The target was a bacterial aminoacyl-tRNA synthetase class I anticodon-binding domain-containing protein.

Target sequence: MIVKTLQERAKTIREMAEGAAFYFRETIEYDPKAAEKFLTADSAPLFDSLAERLTALEGFTEAEIEKVFNSIMEETGLKLGKIAQPVRVALTGTTISPGIFETMEALGKEATLGRLKAASKHAMGPAGA

Starting minibinder sequence: SREAEAERLEKDAERLIKEKGSDPKLREFFEAMLILARAYREYRAGGGKVVPNAEAFMFRELREAVKESKAL

Modelled complex:
């Protein structure tokens, strides 16, 4: 197991402090502007496909999660940013940039899946058009 | 309890700022520890419910940070 340096731990703690509203909270609130832009009907298939693939993972680690994103990029031709930005809003409610794979690992599989499913439902609702 | 642990971590961060916070980089680190512990306490005091995996991760990081900082 790699021992985290004090500088790396300080970075992690600063990021958690900045994102404290969403890291440990059971529910999140969407920034209305971010949700209008990224939680759209076009994003719902992405959230559903990602949730399905993540469900199948045996290990829910940053590395395994990144492989899933790479597979989606190869299959769709989408660049990482087109995938990561809507997902970041789904997981955190905002476009503020903690590491998306690290965020997913810290949240764990169940919370990540729950937030993806809620985002898909939101995107298909009246506000998601 | 997690609330009691967060209170102890907040006090640890305050002590670190006072005793070792003359270095601006260390002070920023200790202040982030303080902010995080306080945010958790305020959220739980308001009845907020948590994601258990993320809660455990946060406490592990804070405990290690305090341990490493005391060793400086």
């Amino acid at each position: 197991m790699i021992v985290k340096t004090l500088q790396e731990r300080a970075k992690t703690i600063r990021e958690m402090a900045e994102g404290a509203a969403f890291y440990f909270r059971e529910t999140i609130e969407y920034d209305p502007k971010a949700a209008e832009k990224f939680l759209t009907a076009d994003s719902a298939p992405l959230f559903d496909s990602l949730a399905e693939r993540l469900t199948a993972l045996e290990g829910f680690t940053e590395a395994e999660i990144e492989k899933v994103f790479n597979s989606i990029m190869e299959e769709t031709g989408l660049k990482l940013g087109k995938i990561a930005q809507p997902v970041r809003v789904a997981l955190t409610g905002t476009t503020i940039s903690p590491g998306i794979f690290e965020t997913m690992e810290a949240l764990g599989k169940e919370a990540t899946l729950g937030r993806l499913k809620a985002a898909s439902k939101h995107a298909m609702g009246p506000a998601g058009a | 309890s997690r609330e009691a642990e967060a209170e102890r971590l907040e006090k640890d961060a305050e002590r670190l700022i006072k005793e070792k916070g003359s270095d601006p980089k260390l002070r920023e680190f200790f202040e982030a520890m303080l902010i995080l512990a306080r945010a958790y306490r305020e959220y739980r005091a308001g009845g907020g419910k948590v994601v258990p995996n993320a809660e455990a991760f946060m406490f592990r990081e804070l405990r290690e940070a305090v341990k490493e900082s005391k060793a400086l």

All structures and effects on binding described here were computed, not measured.

## Variant 1: positions 53 and 57

Mutating binder Asn53 to His and Phe57 to Tyr was predicted to stabilize the complex. His53 lost Asn's hydrogen bonds to the target backbone, but kept target Leu107 and reached Gly108. Tyr57 stayed against target Met16 and Ala106 while leaving Thr12. Neither mutation could be credited separately, and both entered the parent, the design on which the next variant was built.

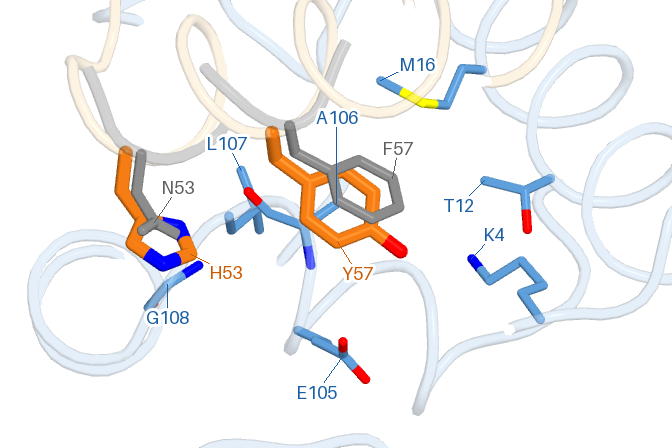
Phe57 to Tyr and Asn53 to His near target Met16, Ala106, Leu107 and Gly108, with old side chains gray, new ones orange and target residues blue. Here and below, any dashes link polar atoms that lie close in one sampled model; only those that persist from model to model count as bonds in the text.

## Variant 2: position 43

Changing binder Tyr43 to Ser was predicted to be strongly deleterious. The tyrosine had rested against target Phe24 and Arg25, whereas serine only grazed Ala20 and Phe24. A small polar group probably could not replace the ring's broad surface, and the parent was kept.

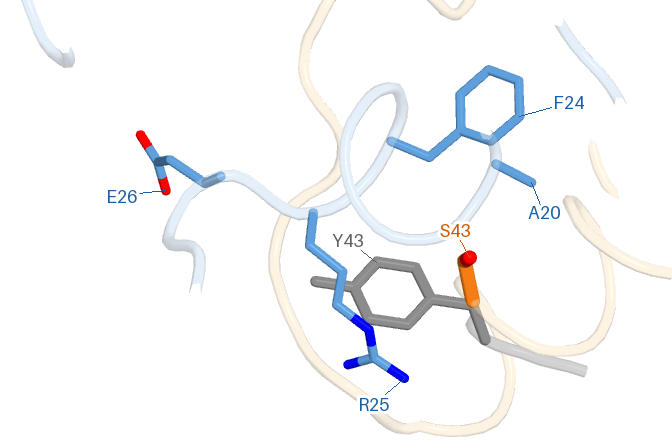
Tyr43 to Ser beside target Ala20, Phe24 and Arg25.

## Variant 3: position 39

Binder Ala39 to Ile was predicted to destabilize the complex. The larger side chain reached target Ala17, but binder Ile35 lost its own contact there, so the added bulk may merely have traded one contact for another. The mutation was set aside.

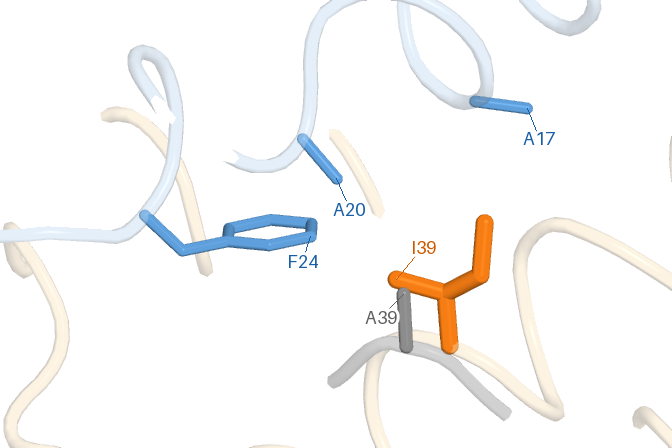
Ala39 to Ile near target Ala17, Ala20 and Phe24.

## Variant 4: positions 39, 48 and 50

Together, binder Ala39 to Ile, Gly48 to Trp and Val50 to Pro were predicted to be beneficial. Trp48 lay against target Arg25, where glycine had made no lasting contact, and Pro50 preserved valine's contact with target Phe24. Ile39 now met both Ala17 and Phe24 on the target. Since Ile39 alone had been unfavorable, the gain presumably depended on one or both loop mutations. This variant became the parent.

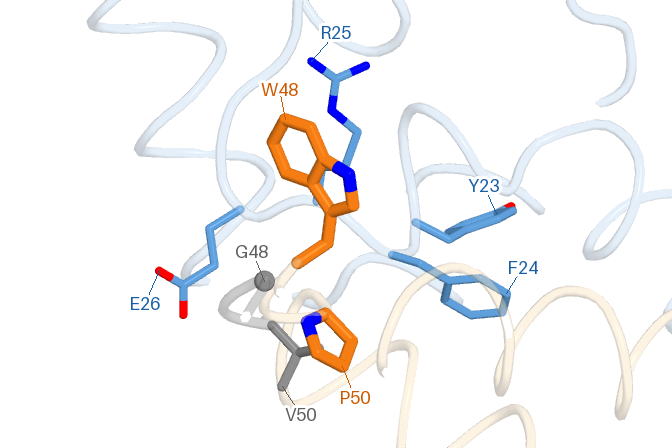
Val50 to Pro and Gly48 to Trp beside target Phe24, Arg25 and Glu26.

## Variant 5: positions 26 and 52

A large destabilization was predicted for binder Leu26 to Met with Pro52 to Asn. No reliable binding arrangement emerged, and the pair was dropped. Leu26 had only brushed target Leu6, and Pro52 target Glu26, so contacts did not explain the loss. Removing proline's rigidity at the start of the third helix may have contributed.

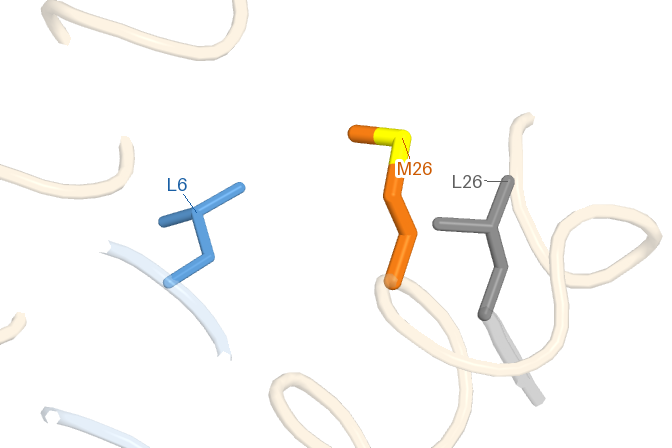
Leu26 to Met near target Leu6.

## Variant 6: positions 40, 43 and 62

Combining binder Tyr40 to Phe, Tyr43 to Met and Leu62 to Phe was predicted to be highly deleterious, leaving the binder's placement uncertain. In the parent, both tyrosines had touched target Phe24, and Leu62 had met target Ile13. The replacements were all hydrophobic, suggesting that shape mattered too, but no single culprit could be identified. None was kept.

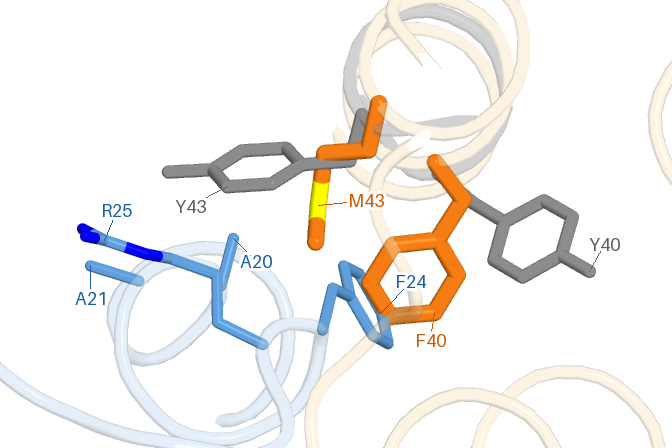
Tyr43 to Met and Tyr40 to Phe, overlaid on the parent's pose near target Ala20, Ala21, Phe24 and Arg25.

## Variant 7: position 32

Replacing binder Ala32 with Ser was predicted to stabilize the complex. Alanine had sat against target Ile13, while serine made only glancing contact with Ala10, Ile13 and Arg14. No new hydrogen bond to the target appeared, and the contacts offered no clear explanation. Ser32 was carried forward.

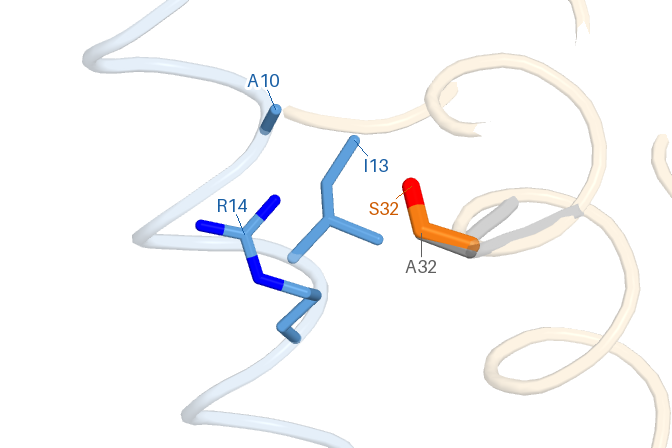
Ala32 to Ser near target Ala10, Ile13 and Arg14.

## Variant 8: positions 29, 51 and 57

Binder Phe29 to Met, Val51 to Ala and Tyr57 to Phe were jointly predicted to destabilize the complex severely. Val51 had nestled among target Tyr23, Leu107 and Ala111, with a backbone hydrogen bond to Tyr23. Alanine lost that bond and hardly reached those residues. Met29 gave up target Arg9, while Phe57 regained target Thr12. Underfilling the valine site was a plausible but unisolated cause, and the parent stood.

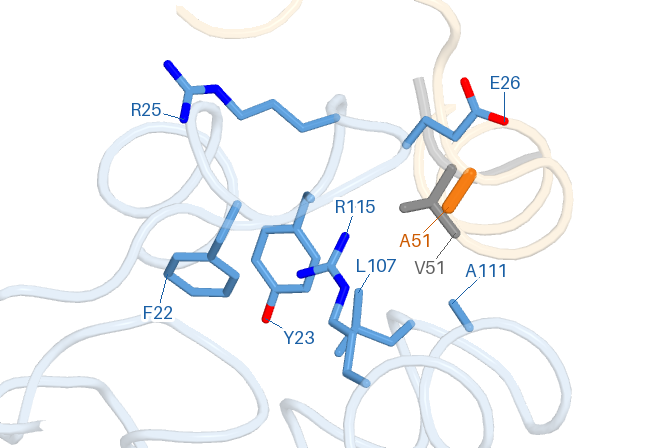
Val51 to Ala among target Tyr23, Leu107 and Ala111.

## Variant 9: position 43

For binder Tyr43 to Leu, the predicted effect was deleterious. Tyrosine had spanned target Ala20, Ala21, Phe24 and Arg25, but leucine retained only Phe24. A branched hydrophobic side chain apparently covered this patch less well than a flat ring, so Tyr43 stayed.

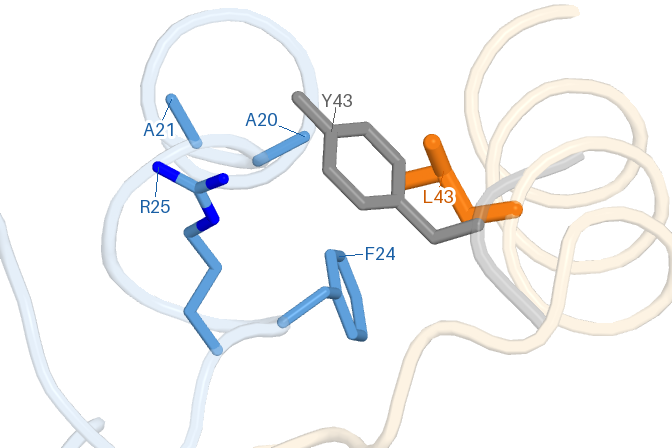
Tyr43 to Leu facing target Ala20, Ala21, Phe24 and Arg25.

## Variant 10: position 51

Mutating binder Val51 to Asn was predicted to be strongly deleterious. Asn51 hydrogen-bonded to the backbone of target Leu107, and its own backbone switched partners from target Tyr23 to Phe24. However, valine's nonpolar contacts disappeared, and binder Ile39 and Tyr40 lost target Phe24. The added hydrogen bond seemed poor compensation, and the mutation was discarded.

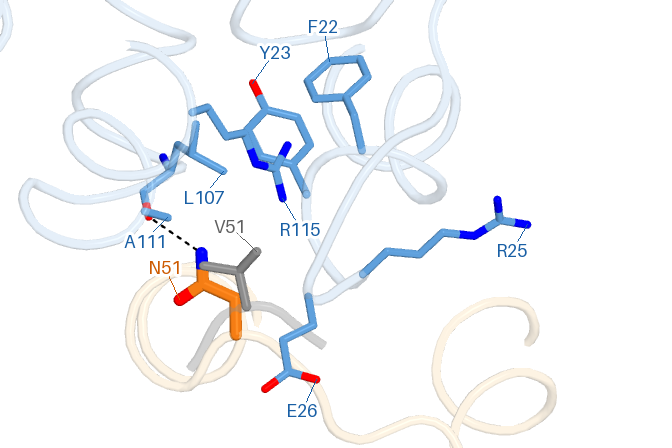
Val51 to Asn near target Tyr23, Leu107 and Ala111.

## Variant 11: position 43

Binder Tyr43 to Phe was predicted to be neutral. Phenylalanine kept the contacts with target Ala20, Ala21, Phe24 and Arg25. Alongside the serine and leucine results, this suggested that the ring mattered and the hydroxyl was dispensable. With no clear gain, the parent remained unchanged.

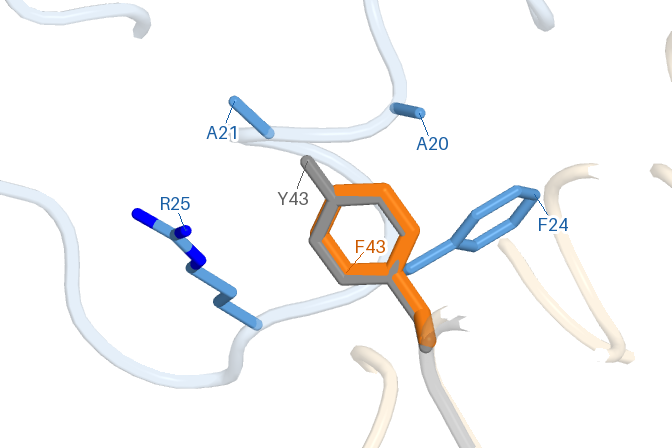
Tyr43 to Phe facing target Ala20, Ala21, Phe24 and Arg25.

## Variant 12: position 48

Reverting binder Trp48 to Gly was predicted to destabilize the complex greatly. The contact with target Arg25 vanished, binder Ile39 lost target Phe24, and binder Tyr43 left target Ala20 and Ala21. New hydrogen bonds to the target backbone did not offset this. The reversion isolated Trp48's contribution: its indole, well suited to lying against arginine, probably also helped seat its neighbors. Trp48 was retained.

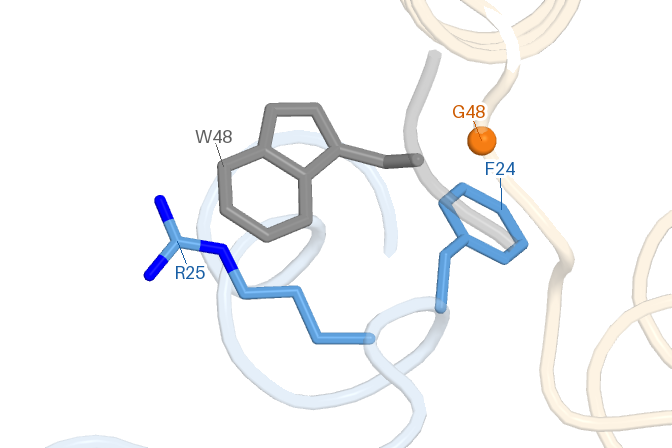
Trp48 to Gly beside target Phe24 and Arg25.

## Variant 13: positions 43, 51 and 65

The combination of binder Tyr43 to Gln, Val51 to Gly and Ala65 to Val was predicted to be highly deleterious. Gln43 kept target Arg25 and bonded to the Glu26 backbone but lost Phe24, while Gly51 only skimmed target Leu107. Val65 gained firmer contact with target Arg9 and Ile13, and binder Glu28 formed a salt bridge with target Arg14. Losing both ring and valine probably outweighed these gains, and nothing was carried forward.

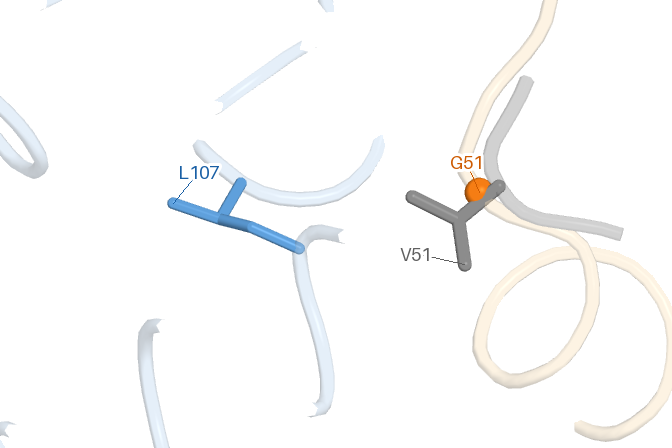
Val51 to Gly near target Leu107, with the parent overlaid on the variant's pose.

## Variant 14: positions 52, 53 and 61

With binder Pro52 to His, His53 to Tyr and Glu61 to Asn, the complex was predicted to be greatly destabilized, and no trustworthy pose was found. In the parent, His53 had touched target Leu107 and Gly108 and bonded to the Glu105 backbone. Glu61 had formed salt bridges with target Lys4 and Arg9, which neutral asparagine could not reproduce. The three effects could not be separated, and the parent was kept.

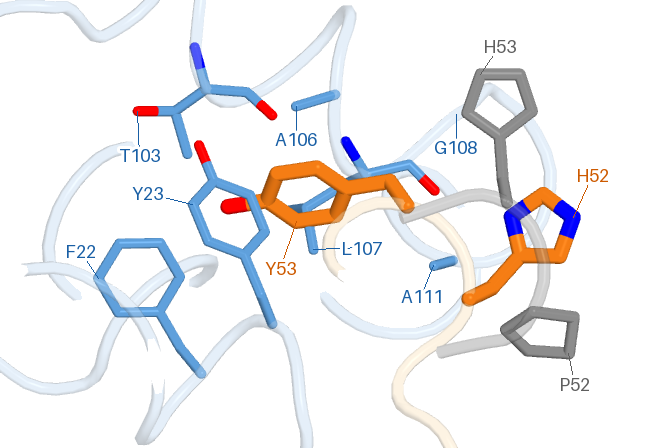
His53 to Tyr and Pro52 to His, overlaid on the parent's pose near target Tyr23, Ala106, Leu107 and Gly108.

## Variant 15: position 68

Changing binder Glu68 to Asp was predicted to be severely deleterious, and the binder could no longer be placed reliably. Glu68 had lain along target Arg9 and formed a salt bridge with it. Aspartate has the same charge but is one methylene shorter, so lost reach was a possible cause. Glu68 stayed.

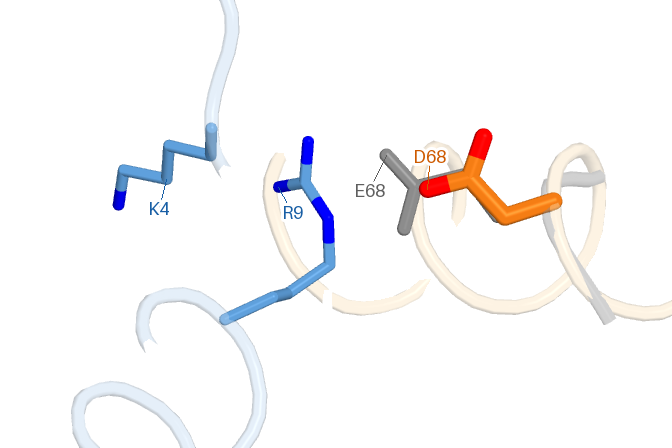
Glu68 to Asp, overlaid on the parent's pose near target Lys4 and Arg9.

## Variant 16: position 51

Binder Val51 to Tyr was predicted to destabilize the complex strongly. The ring touched target Glu26, Glu110 and Ala111 but abandoned Tyr23 and Leu107, and binder Lys49 lost its backbone hydrogen bond to target Glu26. Tyrosine seemed too large for valine's site and probably displaced the loop. It was not adopted.

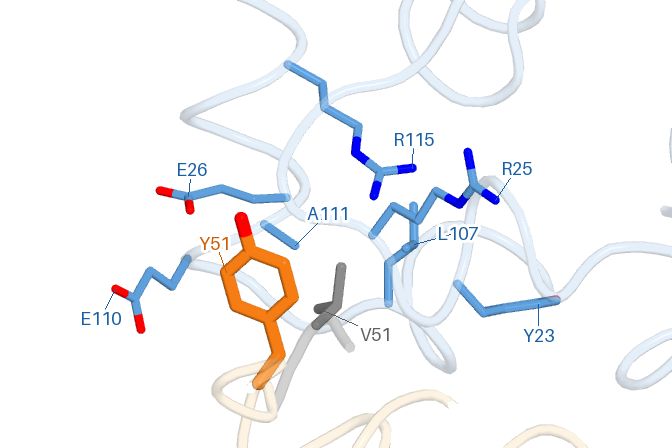
Val51 to Tyr among target Tyr23, Glu26, Leu107, Glu110 and Ala111.

## What the target wanted

Variant 7 was the best design overall, with a confidently modelled interface and far better predicted binding than the start. It carried Ala32 to Ser, Ala39 to Ile, Gly48 to Trp, Val50 to Pro, Asn53 to His and Phe57 to Tyr.

Final sequence: SREAEAERLEKDAERLIKEKGSDPKLREFFESMLILARIYREYRAGGWKPVPHAEAYMFRELREAVKESKAL

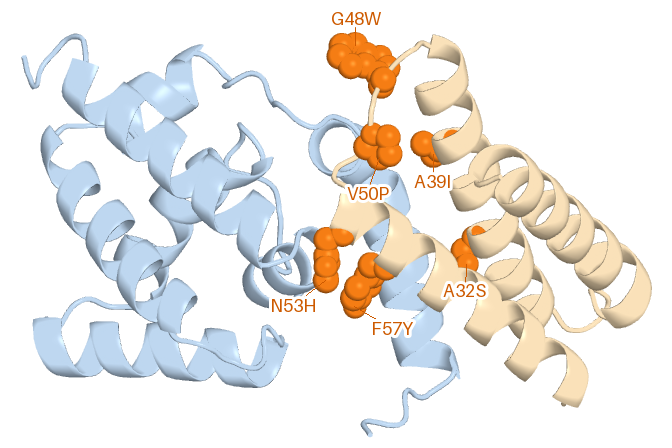
The final complex, with the target pale blue, the binder pale orange and side chains that differ from the start as orange spheres.

The predictions favored enclosing target Phe24 with binder Leu36, Ile39, Tyr40, Tyr43, Pro50 and Met58. They preferred an aromatic ring at binder position 43, tryptophan at 48 against target Arg25, and a compact hydrophobic valine at 51 among target Tyr23, Leu107 and Ala111. Ser32 was favored for unclear reasons, while Ile39, Pro50, His53 and Tyr57 were supported only in combinations. Binder Glu61 and Glu68 complemented target Lys4 and Arg9, with the full glutamate length preferred at 68.

The predictions argued against removing the rings at binder positions 43 or 48, shortening Glu68, or making position 51 polar or bulky. Variants that shrank Val51 or replaced Pro52 also fared badly, though always with other mutations present.